Student: The target is a response regulatory domain-containing protein from Minwuia.

Target sequence: MSTRDIGGMEDGAATPSVVVIDDDRAGGEIIGRFIAGSGFTVRVESNVFAGLHAVRRAQPTVVLLDIQLPGIDGIEAAAMVHRYAPAAKVILMSGFPEQLSKASRDSLAAFAILEKPLPLPAIVDFVRRAVG

Starting minibinder: PPLEDMTIEQLIDKAERLVKKAEAQLGKGGKLPKSMVDLMKSQIKEDRAAKNPTEEEKREILYGLIFQIEVTQ

Backbone model:
Amino acid sequence: MSTRDIGGMEDGAATPSVVVIDDDRAGGEIIGRFIAGSGFTVRVESNVFAGLHAVRRAQPTVVLLDIQLPGIDGIEAAAMVHRYAPAAKVILMSGFPEQLSKASRDSLAAFAILEKPLPLPAIVDFVRRAVG
Amino acid sequence: PPLEDMTIEQLIDKAERLVKKAEAQLGKGGKLPKSMVDLMKSQIKEDRAAKNPTEEEKREILYGLIFQIEVTQ
């Protein structure tokens, strides 16, 4: 007994879970496989509505979210993630992170904003840091 | 009936009714942005055409779409 689980195996003692939301289905699956191979439970969704539903149901530890989703402002999608899963750490992926205003970056309360294309080991490093 | 008891056609019809109500509230205190309403309409059209996702995938999409409308009320 060396962790917060000293009271036994209760709610929230499970393997940390990650939801990946990325409209690039092939890219998202590659990312998901790499994260899963590093010891996390992962669900990958290529549709924003299915992704937000997965976040609400699973209450993941980490959400990896592509800002550039078809038809929706990724900043707004991040706000919805925080609304559905307030304890989740949100890692944003962007091809153009420098185009985010300072006010937008501050209001997002994101754990990190990563520039695409992403080296897979770097993604896992940030996921590990988000988990703690 | 609960969403999980509905057919795909019933889920699509429900989603369409909810989106239509949300569209009527644009600019009148509705909380959904127009871009979100437009995306939802486009999604419903795709799901009705039965071209791409499996029924299971359509269910997850429609559940998320319906919950998004309901949670912003």
């Amino acid at each position: 007994m060396s962790t917060r689980d000293i009271g036994g195996m209760e709610d929230g003692a499970a393997t940390p879970s990650v939801v990946v939301i990325d409209d690039d289905r092939a890219g998202g699956e590659i990312i998901g496989r790499f994260i899963a191979g590093s010891g996390f439970t992962v669900r990958v969704e290529s549709n924003v509505f299915a992704g937000l539903h997965a976040v609400r149901r699973a209450q993941p530890t980490v959400v990896l979210l592509d800002i550039q989703l078809p038809g929706i402002d990724g900043i707004e999608a991040a706000a919805m993630v925080h609304r559905y899963a307030p304890a989740a750490k949100v890692i944003l992926m962007s091809g153009f992170p420098e185009q985010l205003s300072k006010a937008s970056r501050d209001s997002l309360a994101a754990f990190a904003i990563l520039e695409k294309p992403l080296p897979l080991p770097a993604i896992v490093d940030f996921v590990r840091r988000a988990v703690g | 009936p609960p969403l999980e008891d509905m057919t795909i056609e019933q889920l699509i019809d429900k989603a369409e009714r909810l989106v239509k109500k949300a569209e009527a509230q644009l600019g009148k205190g509705g909380k959904l942005p127009k871009s979100m309403v437009d995306l939802m309409k486009s999604q419903i059209k795709e799901d009705r055409a039965a071209k791409n996702p499996t029924e299971e995938e359509k269910r997850e999409i429609l559940y998320g779409l319906i919950f998004q409308i309901e949670v912003t009320q």

Tutor: Every structure and effect here comes from comparing computed predictions, not from measurement.

Student: What's the verdict on binder Ile61 to Trp?

Tutor: Unfavourable, with far weaker predicted binding. Ile61, in helix 3, rests against target Asn47 and Phe49. With Trp, no reliable binding arrangement emerges, perhaps because its rings are too bulky.

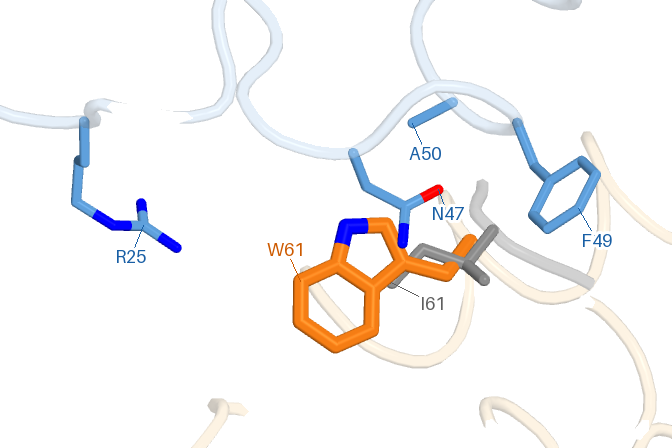
Ile61 to Trp, with the old side chain gray, the new one orange, and target residues, including Asn47 and Phe49, blue. In every panel, a dashed line is a polar contact in that particular model; the discussion ignores those that don't recur across predictions.

Student: If Met40 to Asp, Glu60 to Ile, Ile61 to Ser and Tyr63 to Ala go in, is the complex more or less stable?

Tutor: Much less stable, as modelled, with no dependable pose. Originally, Met40 and Ile61 touch target Phe49, Glu60 pairs with target Arg43, and Tyr63 meets target His53. No single replacement can be blamed.

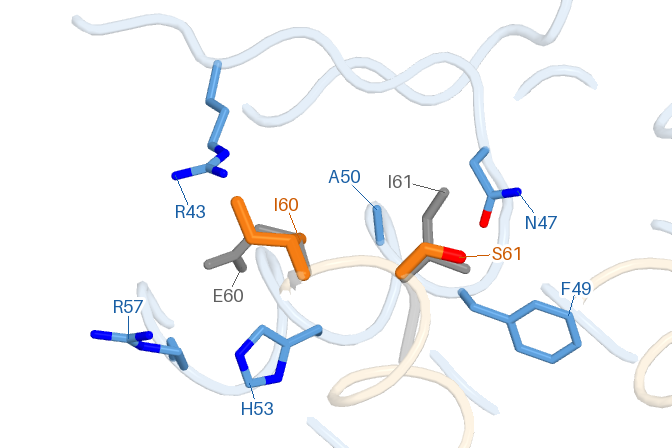
Glu60 to Ile and Ile61 to Ser, overlaid on the earlier pose, near target Arg43 and Phe49.

Student: Does Leu65 to Phe leave predicted affinity intact?

Tutor: No, it drops sharply. Leu65, in helix 3, lies against target Phe49, and the candidate's placement becomes uncertain. A rigid ring may not fit where leucine does.

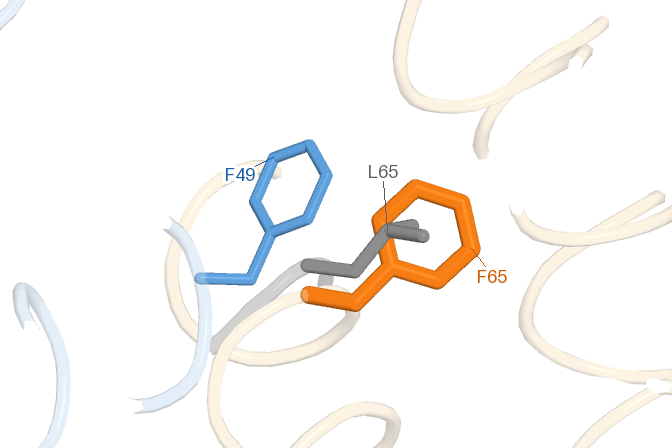
Leu65 to Phe beside target Phe49.

Student: Does the Val71 to Ser candidate hold on more tightly?

Tutor: Seemingly not; its predicted grip loosens greatly, leaving no clear pose. Val71, late in helix 3, touches target Tyr84 and makes a backbone hydrogen bond to target Arg83. Serine could keep that bond, so lost nonpolar packing seems the likelier cause.

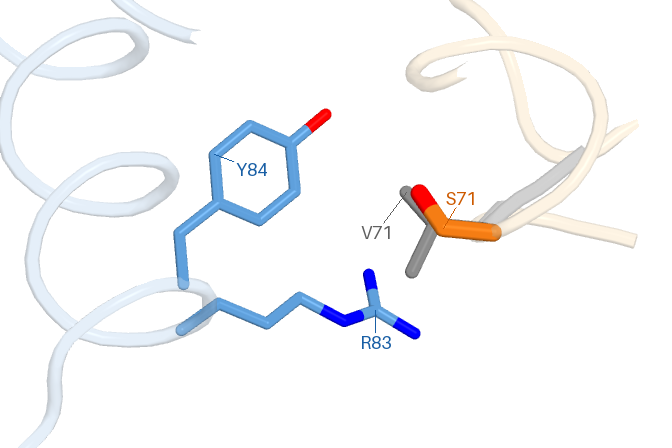
Val71 to Ser, overlaid on the earlier pose, near target Arg83 and Tyr84.

Student: Rate Gln68 to Met: helps, hurts, or neutral?

Tutor: It helps predicted binding. Gln68, in helix 3, touches target Met80 and hydrogen-bonds to target Tyr84. Methionine gives up that bond but contacts both Met80 and Phe49 on the target, suggesting that a nonpolar side chain suits this patch. This becomes the best design so far, which new replacements build on.

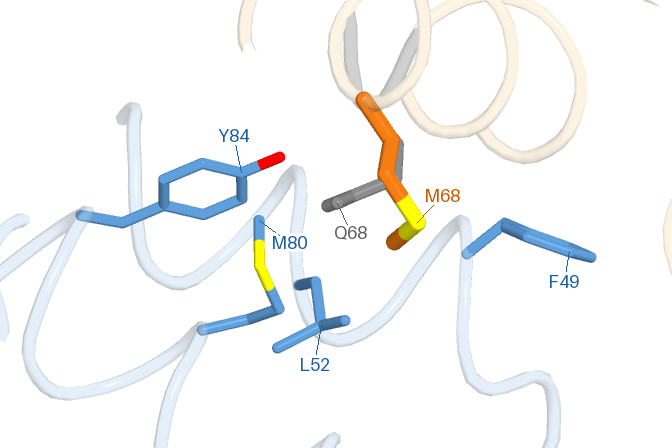
Gln68 to Met among target Phe49, Met80 and Tyr84.

Student: Good or bad for binding: Glu57 to Tyr, Glu60 to Trp, Phe67 to His and Met68 to Glu?

Tutor: Very bad, by prediction. Glu57 loses its salt bridge to target Arg25, and Glu60 loses the one it now makes to target Arg57. Trp60 finds new packing and Glu68 pairs with target Arg83, but apparently these don't compensate. The individual effects can't be separated.

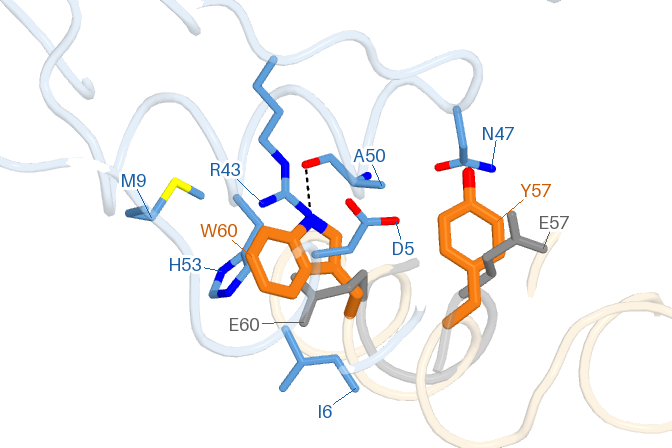
Glu60 to Trp and Glu57 to Tyr near target Arg43, Asn47 and His53.

Student: What's the verdict on Leu39 to Met, Ile61 to Trp, Tyr63 to Leu and Leu65 to Val?

Tutor: Unfavourable, with far weaker predicted binding and no trustworthy pose. Leu39, Ile61 and Leu65 all border target Phe49, while Tyr63 meets target His53. Trp61 alone is damaging in the starting design, so it may suffice here.

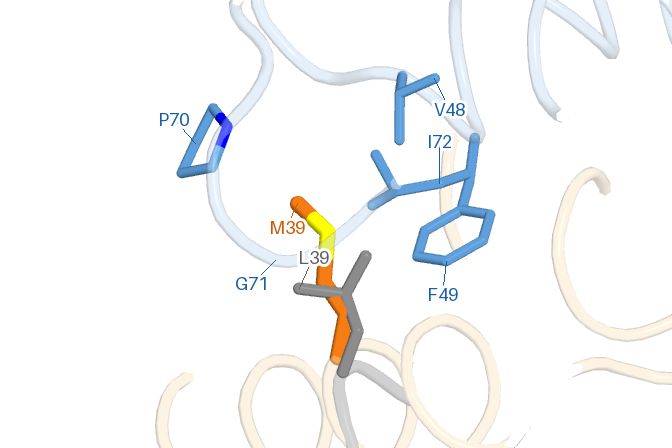
Leu39 to Met near target Phe49, Gly71 and Ile72.

Student: With Gln43 to Asn, Ile61 to Thr, Tyr63 to Arg and Phe67 to Leu, is the complex more or less stable?

Tutor: Far less stable, in the prediction. Asn43 and Thr61 still contact target Asn47 and Phe49, and Thr61 even adds a hydrogen bond. However, Arg63 only grazes target His53, and Leu67 lacks phenylalanine's contact with target Tyr84. Reduced aromatic packing may contribute, though no replacement is isolated.

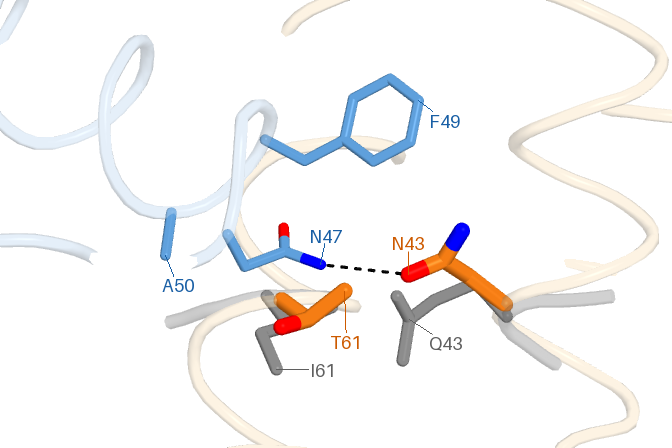
Ile61 to Thr and Gln43 to Asn beside target Asn47 and Phe49.

Student: Does Phe67 to Ser leave affinity intact?

Tutor: Yes, predicted affinity is about the same. Phe67, in helix 3, leans on target Arg56 and Tyr84, which serine hardly reaches, so the ring seems dispensable. Without a gain, the best design so far keeps Phe67.

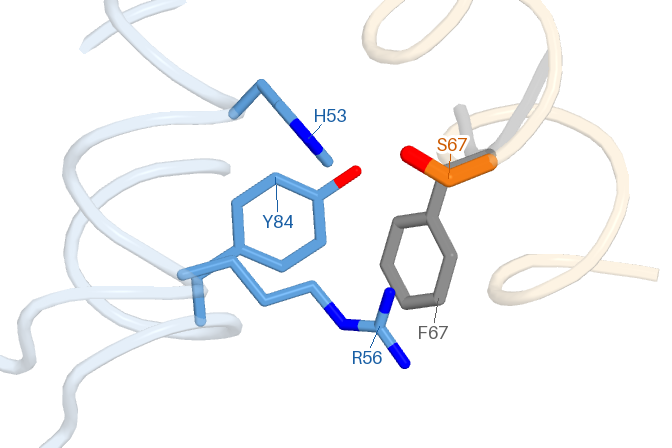
Phe67 to Ser near target His53, Arg56 and Tyr84.

Student: Does a candidate with Met40 to Tyr, Glu57 to Leu, Glu60 to Gln and Leu65 to Ile hold on more tightly?

Tutor: Seemingly not; its modelled grip is far looser and its position unresolved. The replacements reshape two contacts with target Phe49 and remove the charges that pair with target Arg25 and Arg57. Either could matter.

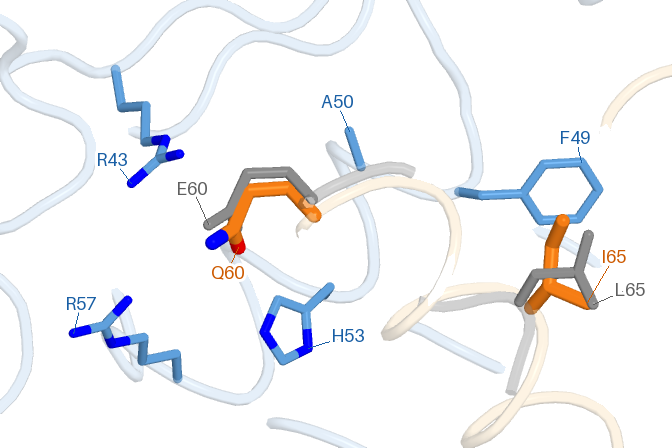
Glu60 to Gln and Leu65 to Ile near target Phe49 and Arg57.

Student: How would you rate Pro33 to Glu?

Tutor: Neutral for predicted binding, so it isn't kept. This loop proline sits against target Glu76, whereas glutamate scarcely meets it. That contact probably contributes little.

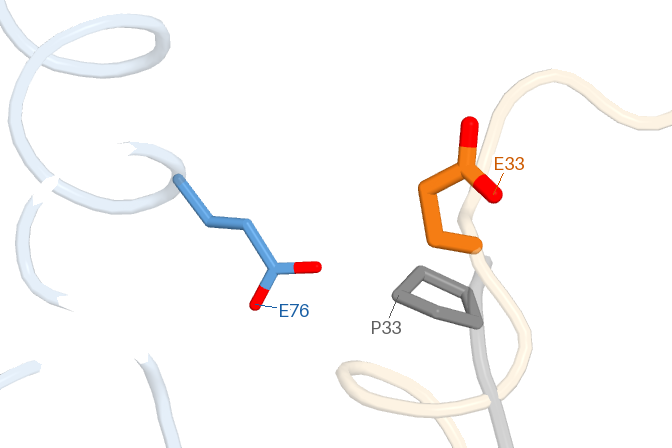
Pro33 to Glu beside target Glu76.

Student: Good or bad for binding: Leu39 to Val?

Tutor: Neither, as predicted. In helix 2, the smaller but still nonpolar valine retains leucine's contacts with target Phe49, Gly71 and Ile72, although binder Met36 slips off that phenylalanine. Leu39 stays.

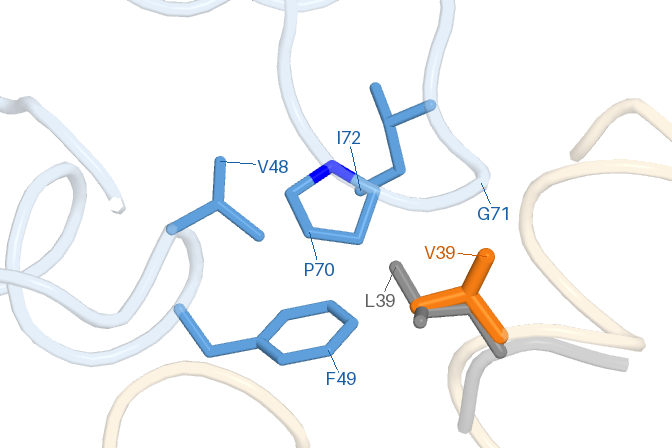
Leu39 to Val near target Phe49, Gly71 and Ile72.

Student: What's the verdict on Met68 to Arg?

Tutor: Unfavourable, with weaker predicted binding. Arginine keeps target Met80 and forms a salt bridge with target Glu76, but leaves target Phe49. Binder Val71 also loses its backbone hydrogen bond. The new pairing may not repay putting a charge into a largely nonpolar patch.

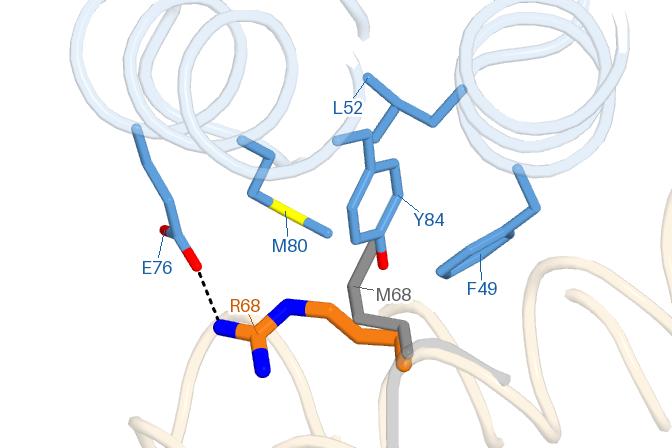
Met68 to Arg among target Phe49, Glu76 and Met80.

Student: If Thr72 to Tyr goes in, is the complex more or less stable?

Tutor: About equally stable, as computed. Thr72, at the end of helix 3, just brushes target Arg83, while tyrosine settles against target Met80 and Arg83. The added contact brings no clear benefit, so it isn't adopted.

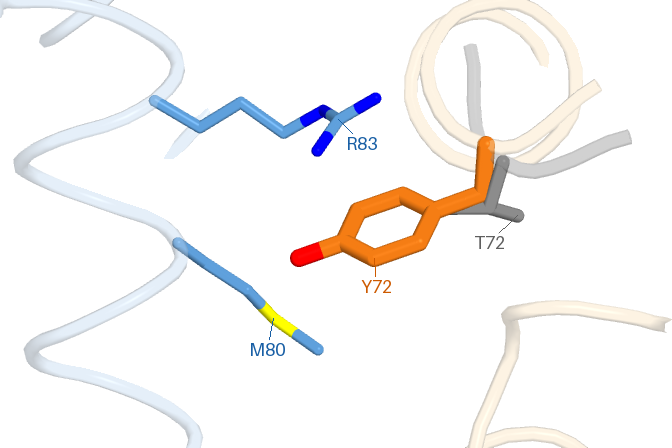
Thr72 to Tyr beside target Met80 and Arg83.

Student: Does Met68 to Leu leave affinity intact?

Tutor: Yes, expected affinity holds, and Met68 stays. Leucine touches target Met80 and Tyr84, with a backbone hydrogen bond to the latter, but misses target Phe49. That suggests nonpolar character matters more at this position than reaching the phenylalanine.

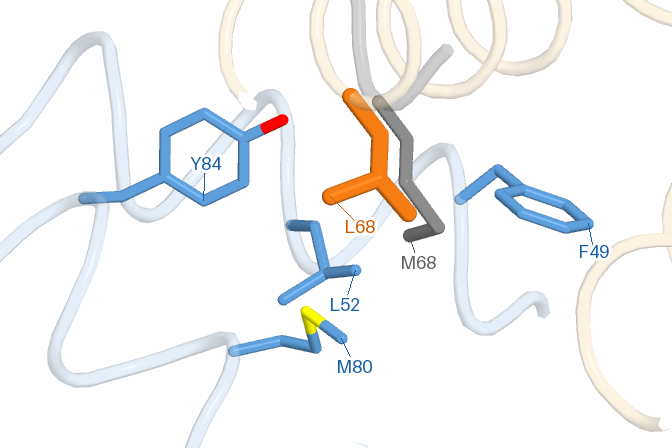
Met68 to Leu among target Phe49, Met80 and Tyr84.

Student: Does a candidate with Pro33 to Tyr, Leu39 to Ile, Glu57 to Tyr and Gly64 to Leu hold on more tightly?

Tutor: Seemingly not; its predicted grip weakens drastically, with no settled pose. Gly64, in helix 3, lightly meets target Phe49 and His53, so leucine may have no room there. Tyr57 also cannot keep the salt bridge to target Arg25. With these replacements combined, the cause remains uncertain.

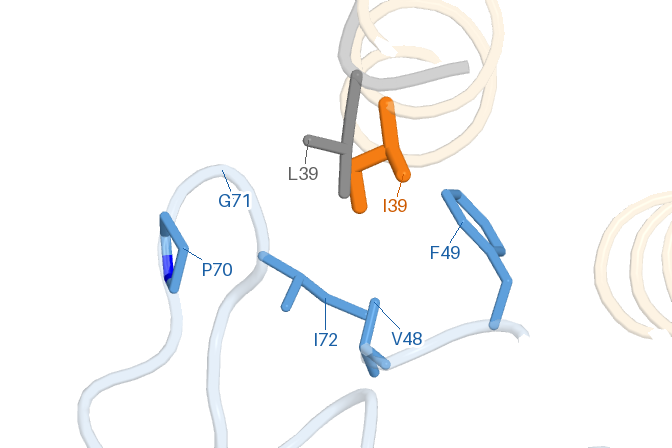
Leu39 to Ile, overlaid on the earlier pose, near target Phe49, Gly71 and Ile72.

Student: Rate Lys21 to Glu, Met36 to Leu, Glu57 to Gln and Thr72 to Ile: helps, hurts, or neutral?

Tutor: The set helps predicted binding and is kept. Ile72 gains nonpolar contact with target Met80, and binder Val71 meets target Tyr84 again. Leu36, in helix 2, keeps target Phe49 but releases target Ile72. Gln57 gives up the salt bridge to target Arg25, and position 21, in helix 1, has no consistent target contact either way. Better packing at the end of helix 3 is a plausible explanation, but no replacement can take the credit alone.

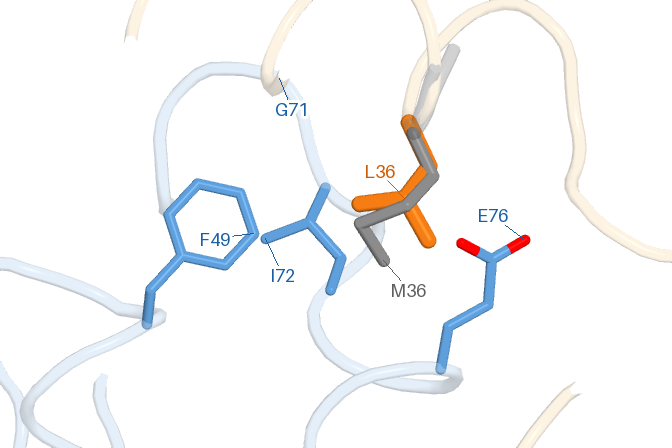
Met36 to Leu near target Phe49 and Ile72.

Student: Which design comes out best overall?

Tutor: That candidate, predicted to bind far better than the start, with a confidently modelled interface. It carries Lys21 to Glu, Met36 to Leu, Glu57 to Gln, Gln68 to Met and Thr72 to Ile.

Final sequence: PPLEDMTIEQLIDKAERLVKEAEAQLGKGGKLPKSLVDLMKSQIKEDRAAKNPTEEQKREILYGLIFMIEVIQ

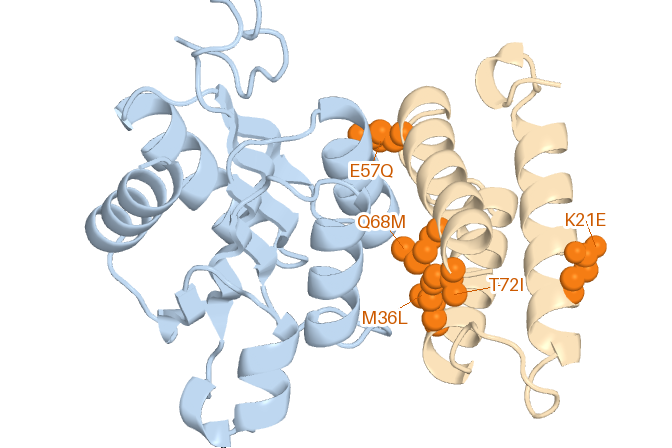
The final complex, with the target pale blue, the binder pale orange, and side chains that differ from the start as orange spheres.

Student: So what does this target want from a binder?

Tutor: The predictions favor a snug nonpolar cradle around target Phe49, formed by binder Leu36, Leu39, Met40, Ile61, Leu65 and Met68, with Gln43 hydrogen-bonding to target Asn47 alongside. Position 68 does well with methionine or leucine, and 39 tolerates valine. Binder Val71 and Ile72 extend the packing over target Met80, Arg83 and Tyr84.

Binder Glu60 pairs with target Arg57 and Tyr63 lies against target His53, though neither is changed alone, so their importance is uncertain. Binder positions 33 and 67 seem forgiving, and the salt bridge from 57 can be given up.

The predictions argue against Trp at 61, Phe at 65, Ser at 71 and Arg at 68 and, more tentatively, against enlarging Gly64. They favor well-fitted nonpolar side chains over extra bulk or charge in the middle of the interface.